# An antibody against an archaeal Lrp/AsnC regulator

An arginine, flanked by two more on a helix, meets both chains of our starting antibody fragment. It belongs to the target, an archaeal Lrp/AsnC family transcriptional regulator.

Target: MDERDWKIIELLNRNARISNIEIAKNLGISEGTVRHRIQKMLNDGVIRNFTVSLGSGALTSIILVKVRTEDSSKVLLELRRRFDEIYELSGSYDFSVRIIAQKLDQVNKAADAIRSISGVKETDTLIRLV

Starting antibody: VH: EVQLVESGGGLVKPGGSLKLSCTASGFFIGYKNMSWVRQTPEKRLEWVAFISAYPNLIYYPDTVKGRFTISRDNAENTLYLQMSSLKSEDTAIYYCARVQNGAFAYWGLGTTLTVSS VL: DIQMTQSPSSLSASLGGRVTITCKASQDNTYWVAWYQHKPGKGPRLLIHYGDVLIPGIPSRFSGSGSGRDYSFSISNLEPEDVATYYCLQDGTPWSFGAGTKLELK

The predicted pose of the binder on its target:
């Protein structure tokens, strides 16, 4: 990851639909170089997805998860098997799971599923207000 | 468009080995949960291997644990299943699948393994 | 391990009709149920996840319901392209499929 890669990421963060040609113009490099660098970042996992940012009308939730230290890898495997968006955290909770749902029932069932994983000590379900 | 294309199936004697491949297009395999699922001659579906997105956590059912190895090559955008100590019970159509929210959301067309003397 | 008992194993129905397929889990647990359509020469197709959530692009004549151990899948207004084998899946640890239901038209 060099300074140009970070500038590409900044431009994509502002507008994920920005063209490679516009990025190239902004950075003073060829479109081919931009395309290659983006492809490499996708292959290396620096860029995971192109996605959307939803407004306050969508039901989104974060479920914070605290685990027994010795069970952390086992719990992470189960979380990654059943959920797509998981972050490892520093602080008092070990993981977070982000859920976009159509109904609150889906969030409640996800929390129940997480609590049922052996090694999970505690969960805290946060519902996005805005 | 998401596509998964399996290859490498064939006829193998019991005790033999075979490596299956699955080339992905329309997405980058290294940051998706991936799996192998097989359909037996009795038309039953069985999950046989799972590999998570980063950091590559791996899970197998007991029926294949120690005999099958799932892996991927991000540069080739390809998922693998290395099978060894093959048994007649391993005869099946093997599908590559992308896992999304705990379900097998995208599947290939399958590749056939026959284990017979 | 959770076993999914799917019934019936096969069924026949008329065009425009309605069919219902059931899956019963061997135990009550915190899992989601998905439903798949499988045609020869193709990979399975995910139709429904979370028990009752229709996958984008799947016709609304497909539906799912259920809770606890008992899950149902229905197709209304049957069309010729619905001829297939259908499977339930539970996503607990480990994943397990029902045995399948072969649907034929009369």
């Amino acid at each position: 990851m060099d300074e140009r890669d970070w500038k590409i990421i900044e431009l994509l963060n502002r507008n994920a639909r920005i063209s490679n040609i516009e990025i190239a113009k902004n950075l003073g490099i060829s479109e081919g170089t931009v395309r290659h660098r983006i492809q490499k970042m996708l292959n290396d996992g620096v860029i995971r997805n192109f996605t959307v940012s939803l407004g306050s009308g969508a039901l989104t939730s974060i479920i914070l998860v605290k685990v027994r230290t010795e069970d952390s890898s086992k719990v992470l495997l189960e979380l990654r098997r059943r959920f797509d968006e998981i972050y490892e955290l520093s602080g008092s909770y070990d993981f977070s799971v982000r859920i976009i749902a159509q109904k609150l029932d889906q969030v409640n069932k996800a929390a129940d599923a997480i609590r049922s994983i052996s090694g999970v000590k505690e969960t805290d379900t946060l519902i996005r207000l805005v | 468009e998401v596509q998964l294309v399996e290859s490498g199936g064939g006829l193998v004697k019991p005790g033999g080995s075979l490596k299956l491949s699955c080339t992905a297009s329309g997405f980058f395999i290294g940051y998706k949960n991936m799996s192998w699922v097989r359909q037996t001659p009795e038309k039953r579906l069985e999950w046989v291997a799972f590999i998570s997105a980063y950091p590559n956590l791996i899970y197998y059912p007991d029926t294949v644990k120690g005999r099958f190895t799932i892996s991927r090559d991000n540069a080739e955008n390809t998922l693998y299943l290395q099978m060894s100590s093959l048994k007649s019970e391993d005869t099946a159509i093997y599908y590559c699948a992308r896992v999304q929210n705990g379900a097998f959301a995208y599947w290939g067309l399958g590749t056939t393994l026959t284990v017979s003397s | 391990d959770i076993q999914m008992t799917q019934s019936p194993s096969s069924l026949s129905a008329s065009l425009g009709g309605r069919v219902t397929i059931t899956c019963k889990a061997s135990q009550d647990n915190t899992y989601w149920v998905a439903w798949y359509q499988h045609k020869p020469g193709k990979g399975p197709r995910l139709l429904i996840h979370y028990g009752d959530v229709l996958i984008p692009g799947i016709p609304s004549r497909f539906s799912g319901s259920g809770s606890g151990r008992d899950y149902s899948f229905s197709i209304s207004n049957l069309e010729p392209e619905d001829v297939a084998t259908y499977y339930c899946l539970q996503d607990g640890t480990p994943w397990s499929f029902g045995a399948g239901t072969k649907l034929e038209l009369k």

Every structure and outcome here comes from computation, not from measurement. Numbering is sequential along each chain; antibody residues are marked heavy-chain or light-chain, and the rest are the target's. We compare each variant with the best so far, the working design.

## The rim of the site

We begin with lysine in place of light-chain Thr30, glutamate in place of light-chain Trp32 and aspartate in place of light-chain Thr93. The originals touch, respectively, Arg82, Asp112, Ala113 and Ser116; Gln106 and Lys109; and Glu78 and Arg81. This variant roughly matches the working design in predicted binding, so we keep the start. The glutamate pairs with Lys109, perhaps offsetting lost hydrogen bonds and the aspartate's like charge beside Glu78.

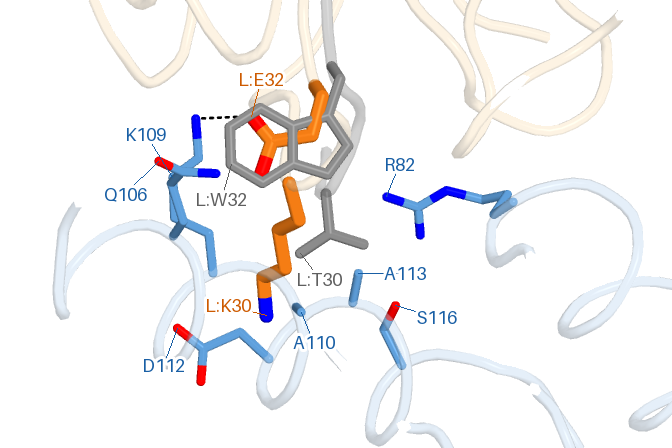
Light-chain Lys30 and Glu32 (orange) replace threonine and tryptophan (gray), with target Arg82, Lys109 and Ser116 in blue. In every panel, a dashed line is a polar contact in that particular model; the text follows the consensus of the predictions, so the two can differ.

Next comes leucine in place of heavy-chain Tyr31, which rests against Gly45 and Arg48, again with glutamate in place of light-chain Trp32. The variant is predicted to bind far less tightly. No reliable arrangement of the complex emerges, so contacts cannot tell us why.

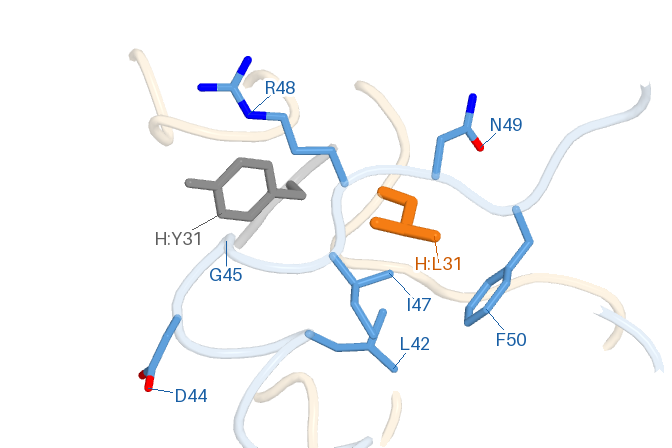
Leucine in place of heavy-chain Tyr31, with target Gly45 and Arg48.

## The third heavy-chain loop and its surroundings

Now take glycine in place of heavy-chain Tyr54 and aspartate in place of heavy-chain Asn101, whose backbones hydrogen-bond to Arg80 and Asp84 respectively. Once these mutations are made, the modelled interaction weakens. Both bonds disappear; glycine may loosen its loop, and aspartate may be unwelcome near Asp84.

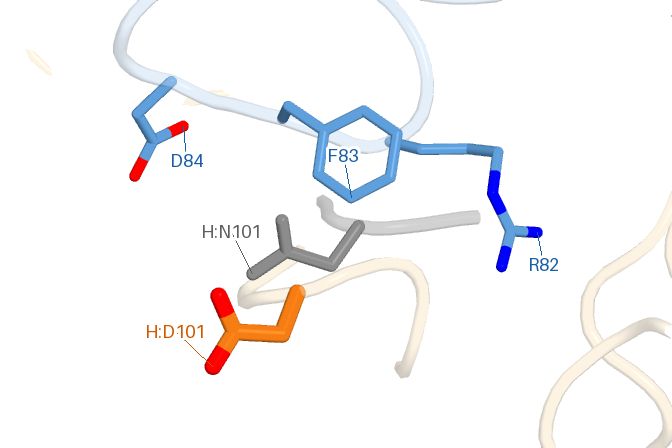
Aspartate in place of heavy-chain Asn101, with target Arg82, Phe83 and Asp84.

Consider phenylalanine in place of heavy-chain Asn101, that partner of Asp84, with leucine in place of light-chain Val53, which grazes Gln102. As a result, predicted affinity increases, and both mutations enter the working design. The antibody shifts: phenylalanine lies against Phe83, Ile99 and Ala110 and bonds backbone to backbone with Arg82, while leucine reaches Asp105, Gln106 and Lys109. Burying nonpolar surface probably helps, though we cannot divide the credit.

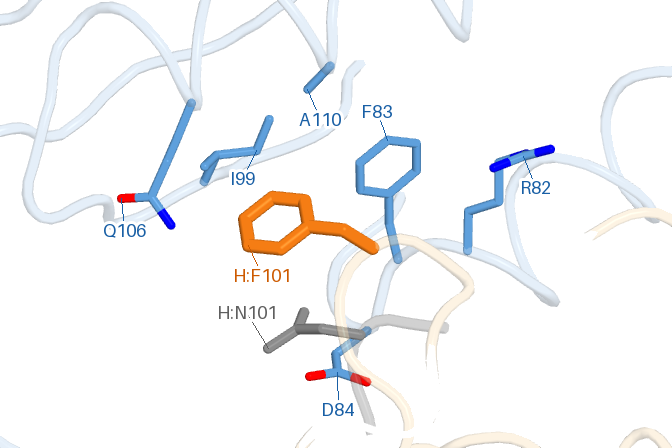
Phenylalanine in place of heavy-chain Asn101, with target Phe83, Ile99 and Ala110.

We follow with leucine in place of heavy-chain Phe101, on that nonpolar patch, and serine in place of light-chain Tyr50, which leans on Lys109. This variant falls far short of the working design in predicted binding. Leucine only brushes Arg82, and serine scarcely reaches Lys109, suggesting that the smaller side chains cannot fill the space.

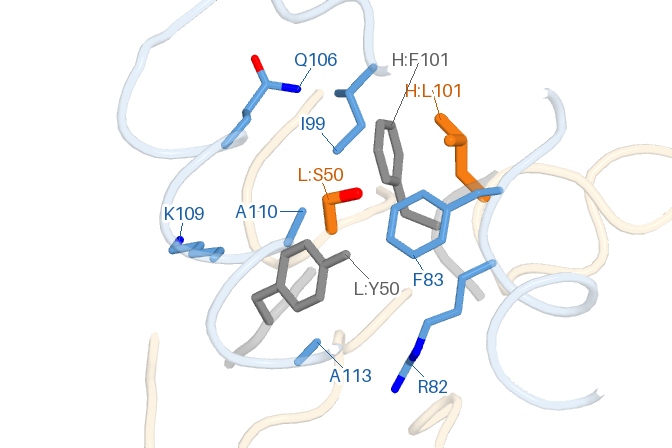
Heavy-chain Leu101 and light-chain Ser50 replace phenylalanine and tyrosine, with target Phe83, Ile99 and Lys109.

## Around the arginines

Here we put valine in place of heavy-chain Asn33, histidine in place of heavy-chain Phe50 and glutamine in place of light-chain Asp91. The asparagine hydrogen-bonds to Arg80, Phe83 and Asp84, the other two contact Arg81, and the aspartate also forms a salt bridge with Arg82. The variant is expected to bind much less tightly. Histidine gains a bond to Arg81's backbone, but valine loses those to the Arg80 and Phe83 backbones, and glutamine hardly meets Arg82. The polar losses plausibly dominate.

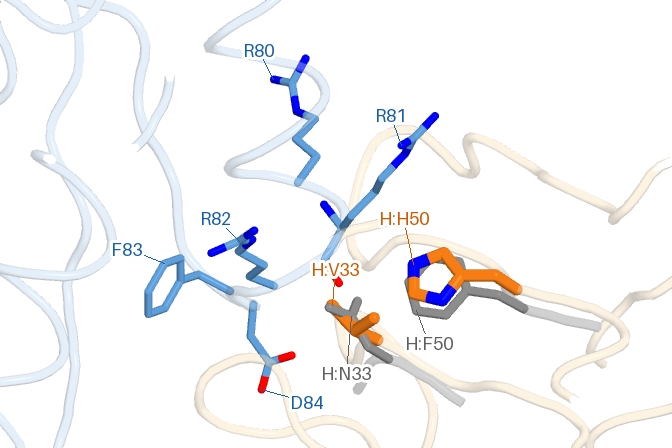
Heavy-chain Val33 and His50 replace asparagine and phenylalanine, with target Arg80 through Asp84.

Now try glutamate in place of heavy-chain Lys32, which skims Asn49 and Asp84, and tryptophan in place of light-chain Asp91, Arg82's partner. With these made, the computed interaction is severely undermined. Glutamate pairs with Arg48 and tryptophan lies against Arg82, but the antibody shifts and heavy-chain contacts with Phe83 and Asp84 break, a likely cost.

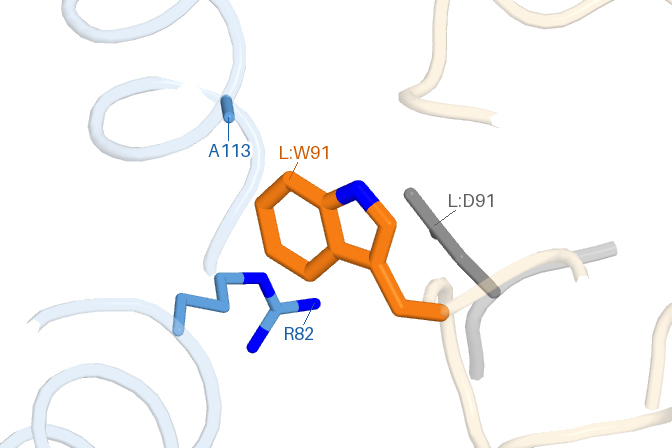
Tryptophan in place of light-chain Asp91, with target Arg82 and Ala113.

Another variant has methionine in place of both heavy-chain Gly102 and light-chain Tyr31, and valine in place of light-chain Thr93. The glycine bonds to Arg82's backbone, the tyrosine grazes Glu78, Arg81 and Arg82, and the threonine hydrogen-bonds to Arg81. Predicted affinity drops sharply as a result. Without a dependable model of the complex, crowding at the former glycine remains a guess.

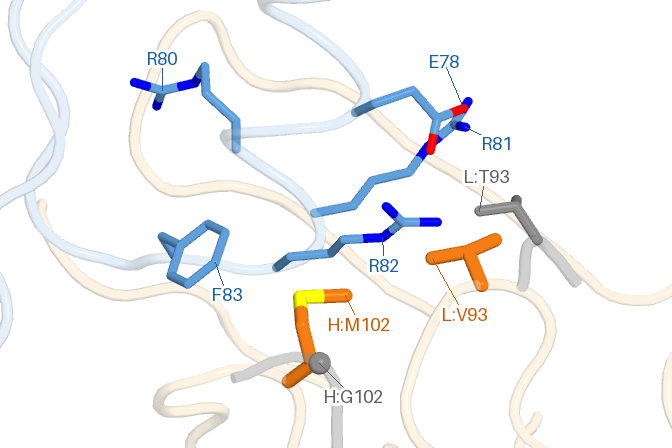
Heavy-chain Met102 and light-chain Val93 replace glycine and threonine, with target Glu78, Arg81 and Arg82.

What about tryptophan in place of light-chain Asp91, Arg82's partner, alone? It underperforms the working design in predicted binding. The new residue touches Arg82 and bonds to it through the backbone, but the salt bridge is gone and heavy-chain Phe101 leaves Ala110. The bulky ring may disturb its neighbours.

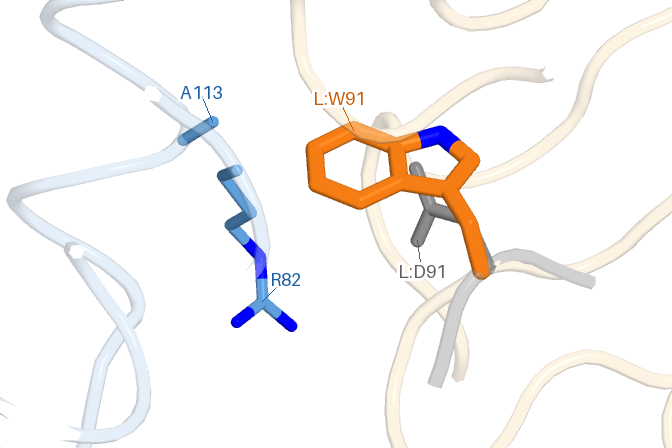
Tryptophan replaces light-chain Asp91, with target Arg82 and Ala113.

We turn to leucine in place of heavy-chain Tyr59, which rests on Arg81. This variant is predicted to bind more tightly and becomes the working design. Leucine keeps that contact, and heavy-chain Asn33 gains a bond to Arg81's backbone. A smaller side chain may let the surfaces settle, though the contacts explain little.

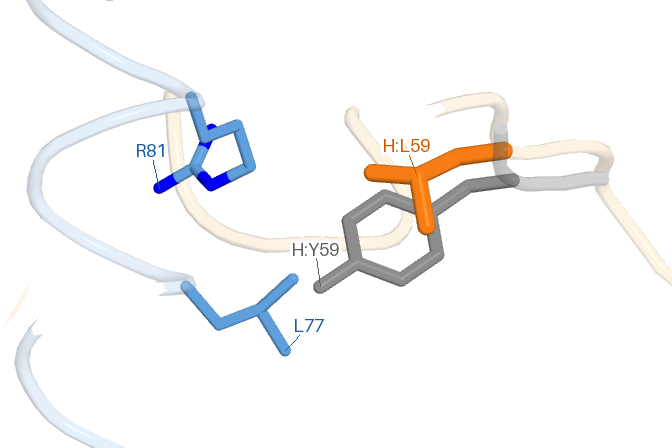
Leucine in place of heavy-chain Tyr59, with target Leu77 and Arg81.

Next are isoleucine in place of heavy-chain Asn33, tryptophan in place of light-chain Tyr31 and glutamate in place of light-chain Trp95. The originals respectively bond to the target's backbone, skim the arginine helix and press against Arg81. Once they are replaced, the modelled interaction weakens. Glutamate pairs with Arg81 and the new tryptophan meets Glu78 and Arg82. Isoleucine touches Arg82 and Phe83 but, like valine, cannot make side-chain hydrogen bonds, which may outweigh those gains.

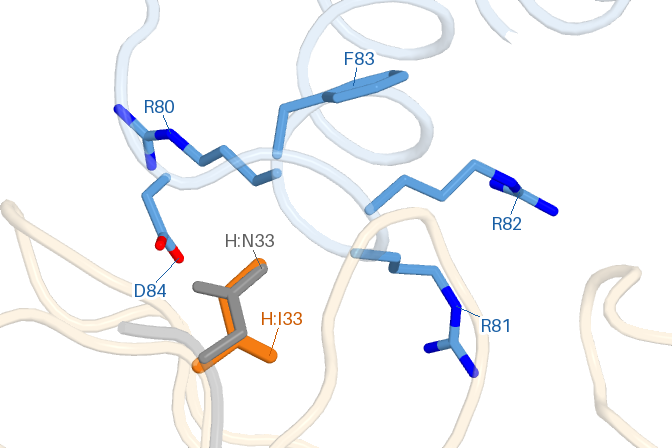
Isoleucine in place of heavy-chain Asn33, with target Arg80 through Asp84.

## Across the heavy-chain face

Now we put leucine in place of both heavy-chain Phe28 and heavy-chain Tyr31. Both rings touch Asn49; the first also meets Phe50, and the second hydrogen-bonds to Glu85. Predicted affinity holds about level, and the working design stays unchanged. The leucines retain only Asn49, so the other contacts seem dispensable here.

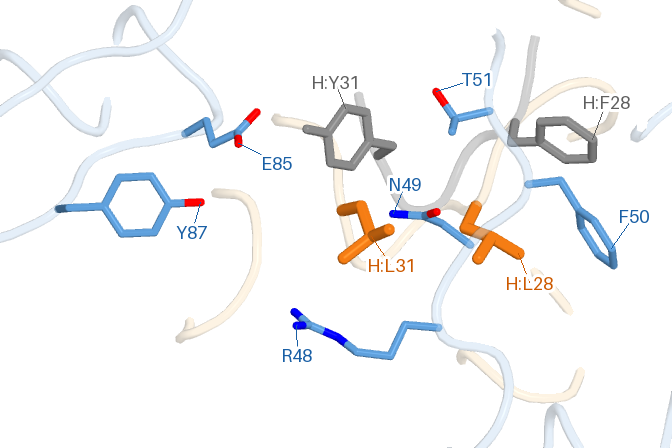
Leucines in place of heavy-chain Phe28 and Tyr31, with target Asn49, Phe50 and Glu85.

Consider tyrosine in place of heavy-chain Phe101, which sits against Phe83, Ile99 and Ala110. This variant trails the working design in predicted binding. Tyrosine bonds to Ile100's backbone but loses Ala110; burying its hydroxyl probably costs more than the bond repays.

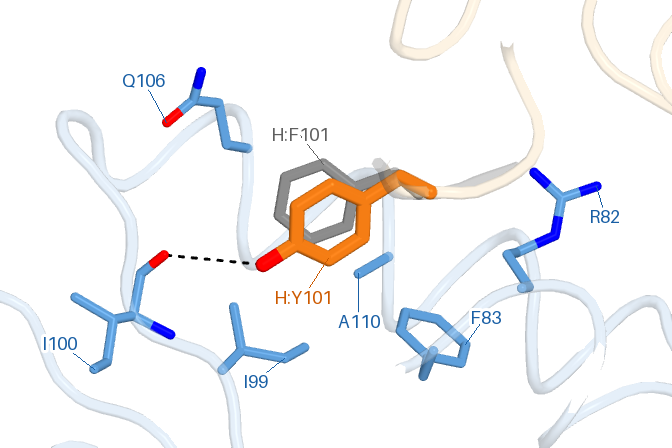
Tyrosine in place of heavy-chain Phe101, with target Phe83, Ile99, Ile100 and Ala110.

Then comes aspartate in place of heavy-chain Leu57, which lies against Leu77 and Arg80. The variant is expected to bind less tightly. Aspartate keeps Leu77 and forms a salt bridge with Arg80, but heavy-chain Ser52 and Pro55 lose their bonds to that arginine. The charge may draw it away from them.

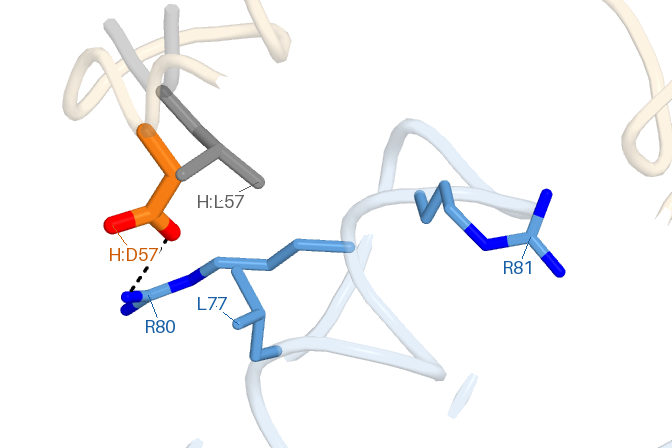
Aspartate in place of heavy-chain Leu57, with target Leu77 and Arg80.

## The third loops of both chains

Take asparagine in place of heavy-chain Val99, glutamate in place of light-chain Asp91 and leucine in place of light-chain Pro94. The valine grazes Arg81 and Asp84, the aspartate holds Arg81 and Arg82, and the proline has no lasting contact. As a result of these mutations, predicted affinity increases, and we keep all three. Asparagine makes no stable contact, glutamate's backbone bonds to both arginines without the salt bridge, and leucine's backbone bonds to Arg81. Light-chain Tyr31 now reaches Asp112, Ala113 and Ser116. The light-chain loops may fit better, but no mutation can be singled out.

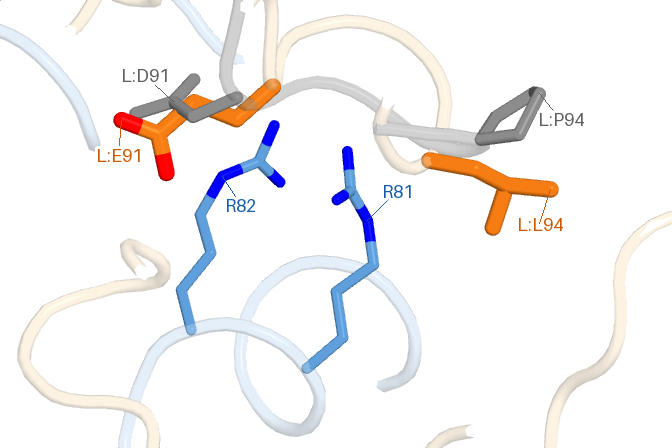
Light-chain Glu91 and Leu94 replace aspartate and proline, with target Arg81 and Arg82.

## The whole interface

That variant is our best overall, confidently modelled and predicted to bind far better than the start. It carries heavy-chain Leu59, Asn99 and Phe101 with light-chain Leu53, Glu91 and Leu94.

Final antibody: VH: EVQLVESGGGLVKPGGSLKLSCTASGFFIGYKNMSWVRQTPEKRLEWVAFISAYPNLILYPDTVKGRFTISRDNAENTLYLQMSSLKSEDTAIYYCARNQFGAFAYWGLGTTLTVSS VL: DIQMTQSPSSLSASLGGRVTITCKASQDNTYWVAWYQHKPGKGPRLLIHYGDLLIPGIPSRFSGSGSGRDYSFSISNLEPEDVATYYCLQEGTLWSFGAGTKLELK

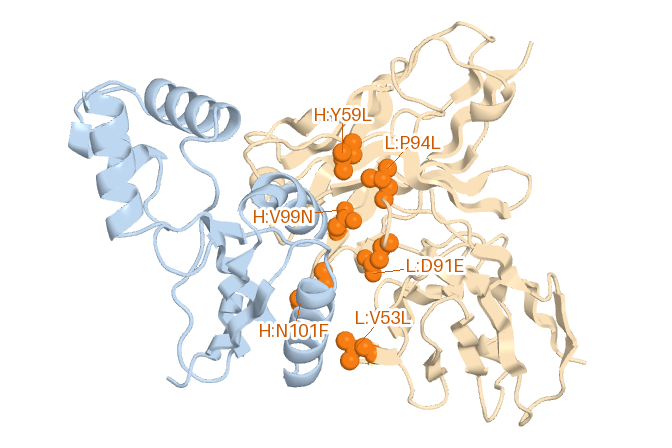
The final complex, with the target pale blue, the antibody pale orange and the mutated side chains as orange spheres.

So what does this target want? Along Arg80 through Asp84, the predictions favor hydrogen bonds, many involving backbone, from heavy-chain Asn33, Ser52 and Gly102 and light-chain positions 91, 92 and 94. They favor phenylalanine at heavy-chain 101 against Phe83 and Ile99, leucines at heavy-chain 57 and 59 along the arginine helix, and light-chain Tyr50 and Leu53 beside Lys109. Light-chain 91 is acidic in the preferred designs, although its salt bridge appears optional.

They disfavor a hydroxyl on the heavy-chain 101 ring, tryptophan at light-chain 91 and, less certainly, nonpolar residues at heavy-chain 33. And however inviting those arginines look, a new salt bridge is no guarantee of better predicted binding when existing hydrogen bonds are lost.